Designing a nanobody against a Pirellulaceae plasmid stabilization protein

The target is a plasmid stabilization system protein from Pirellulaceae, possibly a single domain of it. The modelled binding site spans a helical surface and a neighbouring strand.

Target sequence: MSRYLLSHSANANLDEIAGDASNAVAILEALHNTFQVLANHPGVGTLREDLLPGIRVFSPPRPANNYVIFFYPISGGIEVAAVIHGSRDWISMFTDGFRPKKS

Starting nanobody: QVQLVESGGGLVQAGGSLRLSCAASGNISRLYYMGWYRQTPGSQRELVATIAFVLGRPAGNTNYVDSVKGRFTISGDNAKNTVYLQMSSLKPEDTAVYYCNLKELSFSLSEWINYWGQGTQVTVSS

A model of the two together, with the target as the first chain:
């Protein structure tokens, strides 16, 4: 049974989307569906060792396509580390010690 | 642990109007739908109308079954977690038990969860 877990940072990102995005309903539904796809097939994400060891990234389909999903494969699925709008400077977040702990 | 409280059903003559209300209480996800289903004896529960909520506020994403389009209007209250169904031009075919529904997307459980009210009878006489 493949499931996704949300880090505290990812939960905060989803709350920001809920409060700020004009199309929040469709974006949140697309993100949920994408998290489940990634939980079932973690290898489809792009490995970005240059950002953090083992982290993978994936761009969800429309209408969530302006966001980037950062995640780790874990036993039984994935852990979502962050969901960041593609226009933001998310590299500084990783250099500031952002890293979800493996559970 | 969502509780739904329905009101507004009753007996009305054909062509008349009723307004159903449903208030939700409890811990609710950042994304959920509220709405109405109806059921006659011997039939499956049928979707009537839904509206989306984000962070307890109606988002305006509405859906209706074809048979009620133009006659029924679903709306959400700017207070939290309350939905209304304004039913107009009622027909005897609208006679049913109307159930309030809340369907939440739980990101913590990675699944959709349904909650149901007790139902309220709407009877439309000729």
């Amino acid at each position: 049974m493949s499931r996704y877990l949300l880090s505290h940072s990812a939960n905060a990102n989803l709350d920001e989307i809920a409060g700020d995005a004009s199309n929040a309903v469709a974006i949140l539904e697309a993100l949920h569906n994408t998290f489940q796809v990634l939980a079932n097939h973690p290898g489809v994400g792009t490995l970005r060792e240059d950002l953090l060891p083992g982290i993978r990234v994936f761009s969800p389909p429309r209408p969530a396509n302006n966001y980037v999903i950062f995640f780790y494969p874990i036993s039984g699925g994935i852990e979502v580390a962050a969901v960041i709008h593609g226009s933001r400077d998310w590299i500084s977040m990783f250099t500031d010690g952002f890293r979800p702990k493996k559970s | 642990q969502v509780q739904l409280v329905e009101s507004g059903g009753g007996l009305v003559q054909a062509g008349g109007s009723l307004r159903l209300s449903c208030a939700a209480s409890g811990n609710i996800s950042r994304l959920y739908y509220m709405g109405w289903y109806r059921q006659t004896p011997g039939s499956q529960r049928e979707l009537v109308a839904t509206i989306a909520f984000v962070l307890g506020r109606p988002a305006g994403n509405t859906n209706y079954v074809d048979s009620v389009k133009g006659r029924f209007t679903i709306s959400g209250d700017n207070a939290k977690n309350t939905v209304y169904l304004q039913m107009s031009s009622l027909k005897p075919e609208d006679t049913a038990v109307y159930y309030c529904n809340l369907k939440e997307l739980s990101f913590s459980l990675s699944e959709w969860i349904n909650y149901w009210g007790q139902g309220t009878q709407v009877t439309v006489s000729s």

All structures and all gains, losses and ties described here are computed rather than measured. Residues are numbered sequentially along each chain, not by an antibody scheme. Each trial makes substitutions in the best binder so far, called the reference, and is compared with it.

Trial 1. What does N114→D do to binding? Prediction: it improves it. This CDR3 position has no steady target contact as either a neutral amide or a negative carboxylate. Elsewhere, binder R30 gains packing against target L28, so the benefit may be indirect. D114 is carried forward.

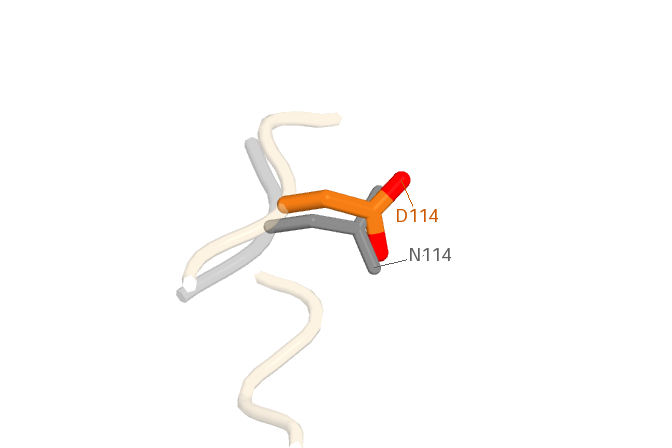
N114→D, with no target residue near enough to draw; close-ups show old side chains gray, new ones orange and target residues blue. In every panel, a dashed line is a polar contact in that particular model; only those that persist from model to model count as bonds in the text.

Trial 2. Does R30→I/L31→P/L109→F raise, lower or preserve binding? Prediction: it lowers it sharply. In CDR1, R30 hydrogen-bonds to target N11, forms a salt bridge with D15 and lies against L14 and L28. Binder L31 rests on target V25, L28 and E29, while CDR3's L109 grazes target R3. The variant cannot be placed reliably and is dropped. Isoleucine lacks arginine's polar groups and proline may distort the loop, but their effects are not separated.

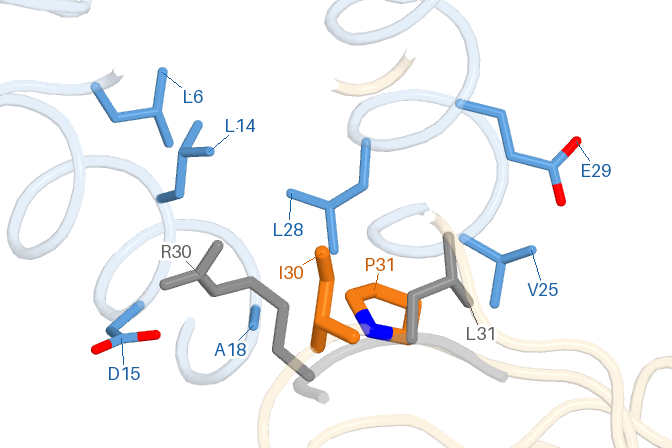
R30→I/L31→P overlaid on the reference pose, near target L14, D15, V25 and L28.

Trial 3. With S110→L, would the complex be more or less stable? Prediction: much less stable. In CDR3, S110 nestles against target Y4 and hydrogen-bonds to its backbone, while its own backbone bonds to target Q36. Leucine yields no dependable pose, plausibly because it removes a hydroxyl and adds bulk at a close contact. Serine stays.

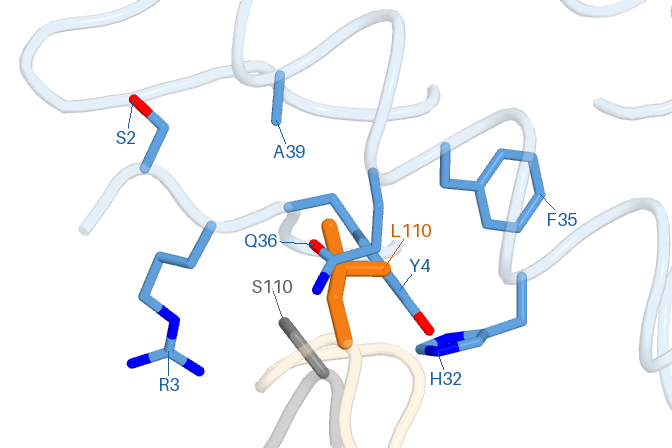
S110→L overlaid on the reference pose, near target Y4, H32 and Q36.

Trial 4. Does Y33→F/F107→Y/E111→D give better affinity than the reference? Prediction: no, far poorer affinity. Y33 in CDR1 touches and hydrogen-bonds to target E29. In CDR3, F107 sits among target Y4, L6, L14, L28, H32 and F35, while binder E111 brushes that histidine. The variant has no clear placement and is discarded. Removing a bonding hydroxyl at 33 could be costly, as could adding one to the largely nonpolar pocket around 107.

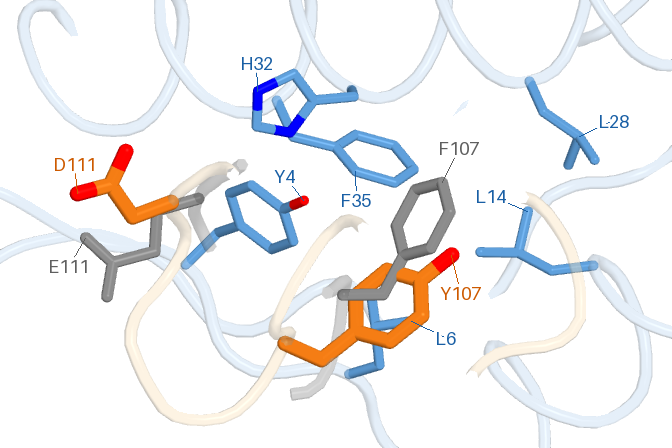
F107→Y/E111→D overlaid on the reference pose, near target Y4, L6, L14, L28, H32 and F35.

Trial 5. Does L31→F reduce binding? Prediction: yes, greatly. This CDR1 leucine fits against target V25, L28 and E29, whereas phenylalanine leaves the binder's position uncertain. Both are hydrophobic, so the likely problem is fitting a larger, rigid ring against the helix. Leucine stays.

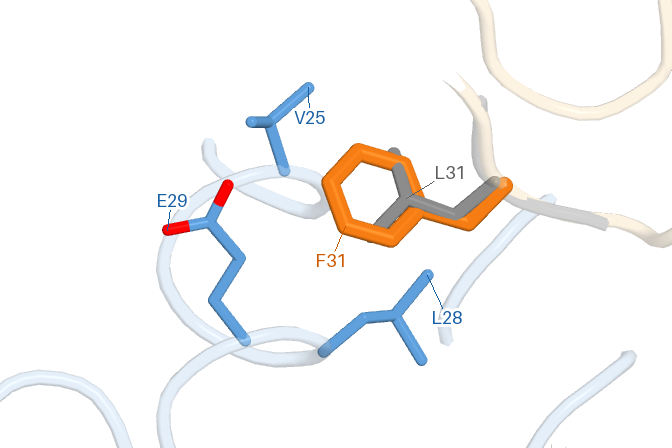
L31→F beside target V25, L28 and E29.

Trial 6. Is Y33→K/A59→P/S110→T helpful, harmful or neutral for binding? Prediction: very harmful. Binder Y33 bonds to target E29, CDR2's A59 skims target V25, and binder S110 bonds to target Y4 and Q36. Lysine could in principle pair with glutamate, and threonine keeps a hydroxyl, yet no trustworthy complex emerges. Exact geometry may matter, or proline may disturb CDR2. The reference stands.

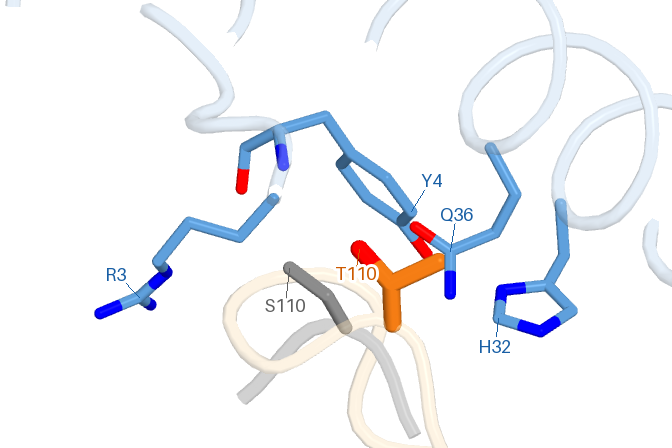
S110→T overlaid on the reference pose, near target R3, Y4, H32 and Q36.

Trial 7. What does K103→R/E111→R do to binding? Prediction: it improves it. Both positions are in CDR3. Position 103 stays positive and has no steady target contact, while 111 turns from negative to positive and still only brushes target H32. The contacts do not explain the gain, and neither substitution can be credited alone. Both join the reference.

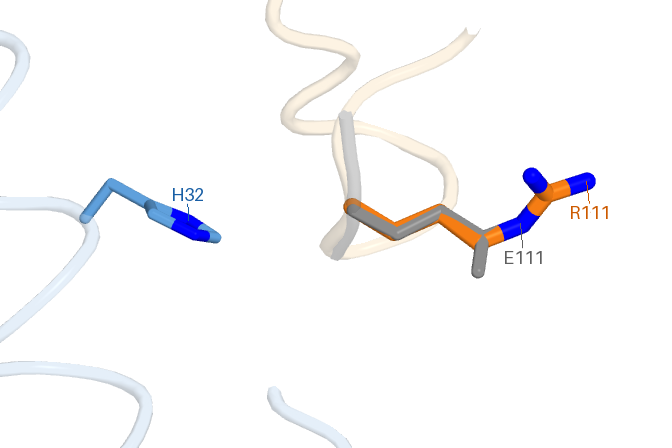
E111→R beside target H32.

Trial 8. Does F53→Y raise, lower or preserve binding? Prediction: it roughly preserves it. Neither ring at this CDR2 position makes lasting contact with the target, so the added hydroxyl probably has little to act on. The reference keeps F53.

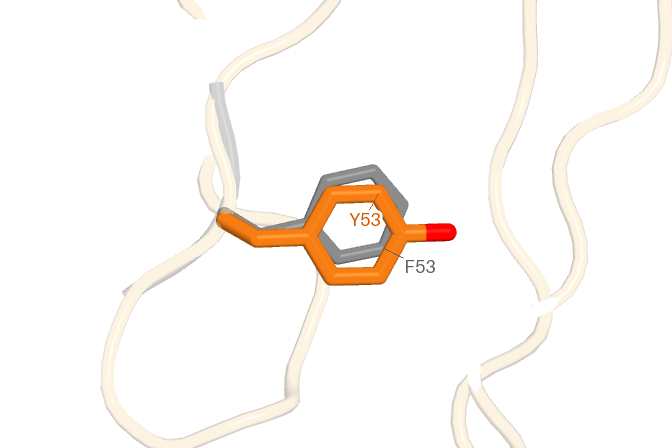
F53→Y, with no target residue near enough to draw.

Trial 9. With Y33→F/L109→Q, would the complex be more or less stable? Prediction: far less stable. Binder Y33 hydrogen-bonds to target E29, and the backbone of binder L109 now bonds to target R3. The variant finds no convincing placement and is dropped. Glutamine could keep a backbone bond, whereas phenylalanine lacks tyrosine's hydroxyl, making position 33 the likelier, though unproven, cause.

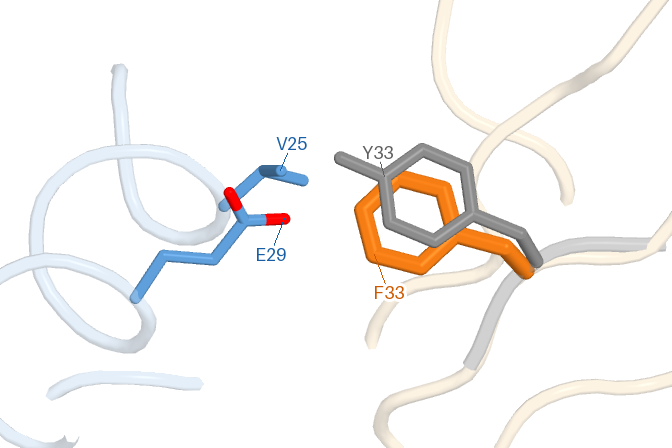
Y33→F overlaid on the reference pose, near target V25 and E29.

Trial 10. Does Y33→Q/S110→N give better affinity than the reference? Prediction: no, much poorer affinity. Binder Y33 both touches and bonds to target E29, while binder S110 lies against target Y4 and makes a backbone bond to Q36. The new amides can form hydrogen bonds, but give no reliable pose, suggesting that polarity alone is insufficient at one or both positions. Neither is kept.

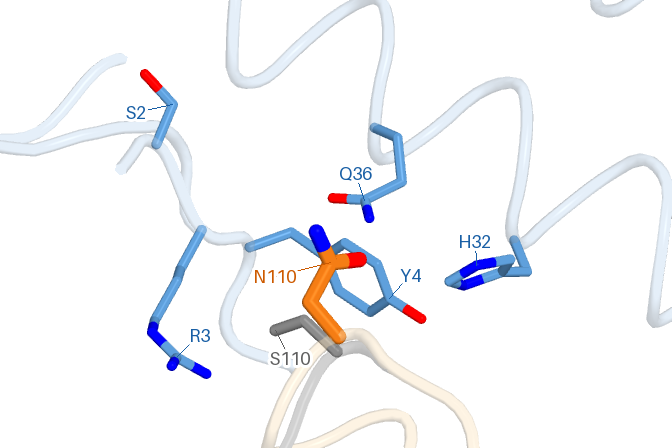
S110→N overlaid on the reference pose, near target R3, Y4 and Q36.

Trial 11. Does Y33→A/L55→F/S110→I reduce binding? Prediction: yes, severely. Alanine removes the ring and hydroxyl that meet target E29. Phenylalanine enlarges the CDR2 side chain resting on target A18, and isoleucine adds branched bulk beside target Y4. Any of these could contribute, and the new contacts are too uncertain to describe. The reference is unchanged.

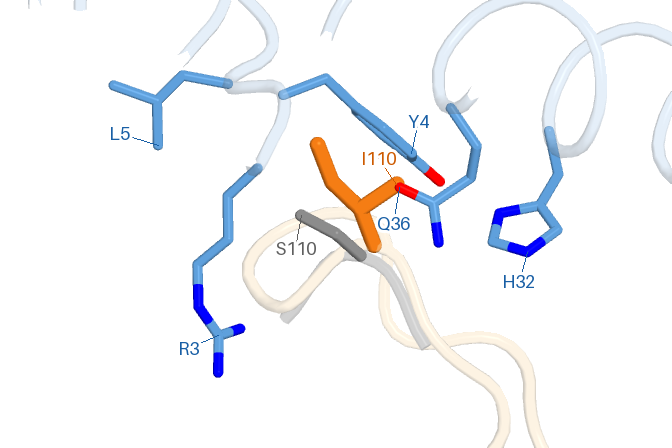
S110→I overlaid on the reference pose, near target Y4, H32 and Q36.

Trial 12. Is L55→I helpful, harmful or neutral for binding? Prediction: very harmful. Binder L55 leans on target A18, but its isomer gives no dependable complex. Isoleucine branches closer to the backbone, which may crowd the target helix or restrict the shape of CDR2. The substitution is dropped.

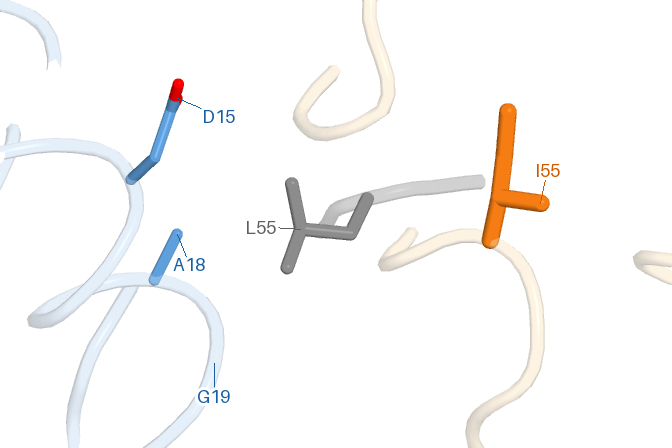
L55→I overlaid on the reference pose, near target D15, A18 and G19.

Trial 13. What does S29→G/L55→G/I113→V do to binding? Prediction: it improves it. Positions 29 in CDR1 and 113 in CDR3 lack steady target contacts before and after, and G55 only grazes target A18, where leucine packs. However, binder V54 gains contact with target A24 and V25, and binder L105 replaces Y33 in packing against target E29, although the tyrosine's hydrogen bond persists. Glycine's small size and flexibility may let the loops settle differently, which would fit isoleucine's poor showing at 55, but no substitution is isolated. All three enter the reference.

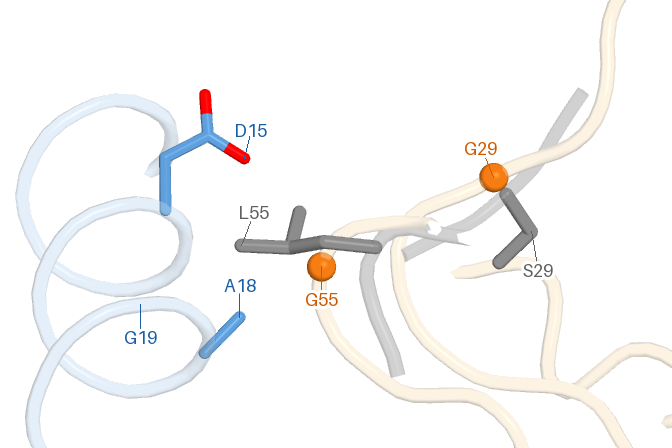
L55→G/S29→G, with target D15, A18 and G19.

Trial 14. Does R30→V/L105→E/W112→Y raise, lower or preserve binding? Prediction: it lowers it steeply. Binder R30 bonds to the side chain and backbone of target N11, pairs with D15 and lies along L14, A18 and L28. In CDR3, L105 and W112 both meet target E29, and the leucine also touches target H32. The variant has no credible pose and is discarded. Valine cannot make the salt bridge, glutamate may repel E29, and tyrosine offers a smaller ring, so several causes are plausible.

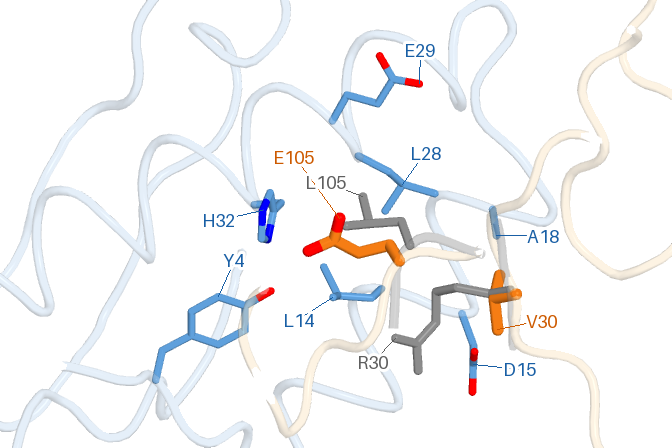
R30→V/L105→E overlaid on the reference pose, near target L14, D15, E29 and H32.

Trial 15. With Y33→F/S106→L, would the complex be more or less stable? Prediction: much less stable. Binder Y33 now meets target E29 through its hydrogen bond alone, and CDR3's S106 lightly touches target Y4. The variant's placement is unresolved. The missing tyrosine hydroxyl is again a suspect, although leucine's bulk could also interfere. The reference stands.

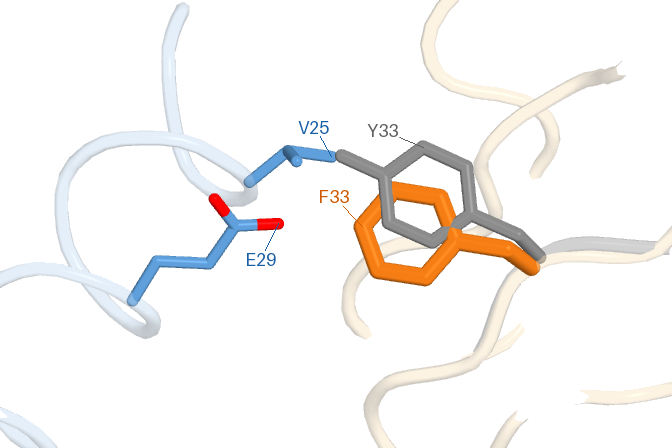
Y33→F overlaid on the reference pose, near target V25 and E29.

Trial 16. Does Y33→M/S106→G give better affinity than the reference? Prediction: no, far poorer affinity. Methionine cannot reproduce tyrosine's bond to target E29. Glycine replaces a serine that skims target Y4 and may loosen the loop next to binder F107. With no reliable pose, the two effects cannot be told apart, and neither substitution is kept.

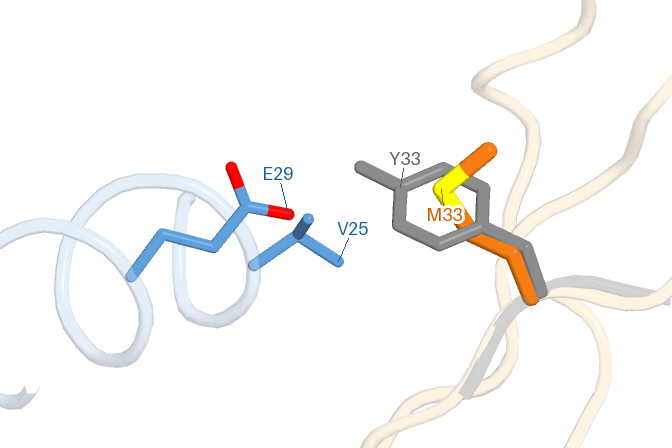
Y33→M overlaid on the reference pose, near target V25 and E29.

The best design comes from trial 13 and is predicted to bind far better than the starting nanobody. It carries S29→G/L55→G/K103→R/E111→R/I113→V/N114→D.

Final sequence: QVQLVESGGGLVQAGGSLRLSCAASGNIGRLYYMGWYRQTPGSQRELVATIAFVGGRPAGNTNYVDSVKGRFTISGDNAKNTVYLQMSSLKPEDTAVYYCNLRELSFSLSRWVDYWGQGTQVTVSS

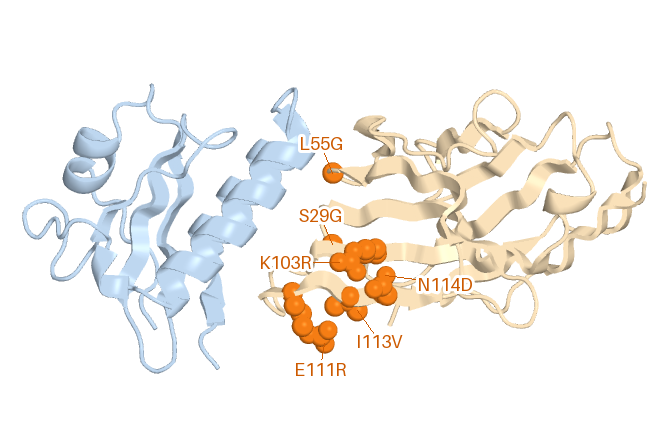
The whole final complex, with the target pale blue, the binder pale orange and side chains that differ from the start as orange spheres.

For this target, the predictions favor a hydrophobic centre bordered by precisely placed polar groups. Binder F107 fills the largely nonpolar pocket between strand and helices, and L31 covers target V25 and L28. Binder A52 and V54 add compact contacts around target V25, while binder L105 and W112 lie against target E29. The favored polar residues are a long, positive arginine at 30 for target N11 and D15, a tyrosine at 33 to bond with target E29, and a small serine at 110 beside target Y4 and Q36. Support for R30, Y33, L105, F107 and W112 comes only from modelled contacts and combined substitutions, and A52 and V54 are never varied.

The predictions argue most directly against phenylalanine at 31, leucine at 110 and isoleucine at 55, and every variant lacking Y33 fares badly. They favor preserving the main contacts and adjusting the periphery, including a glycine at 55 together with G29 and V113.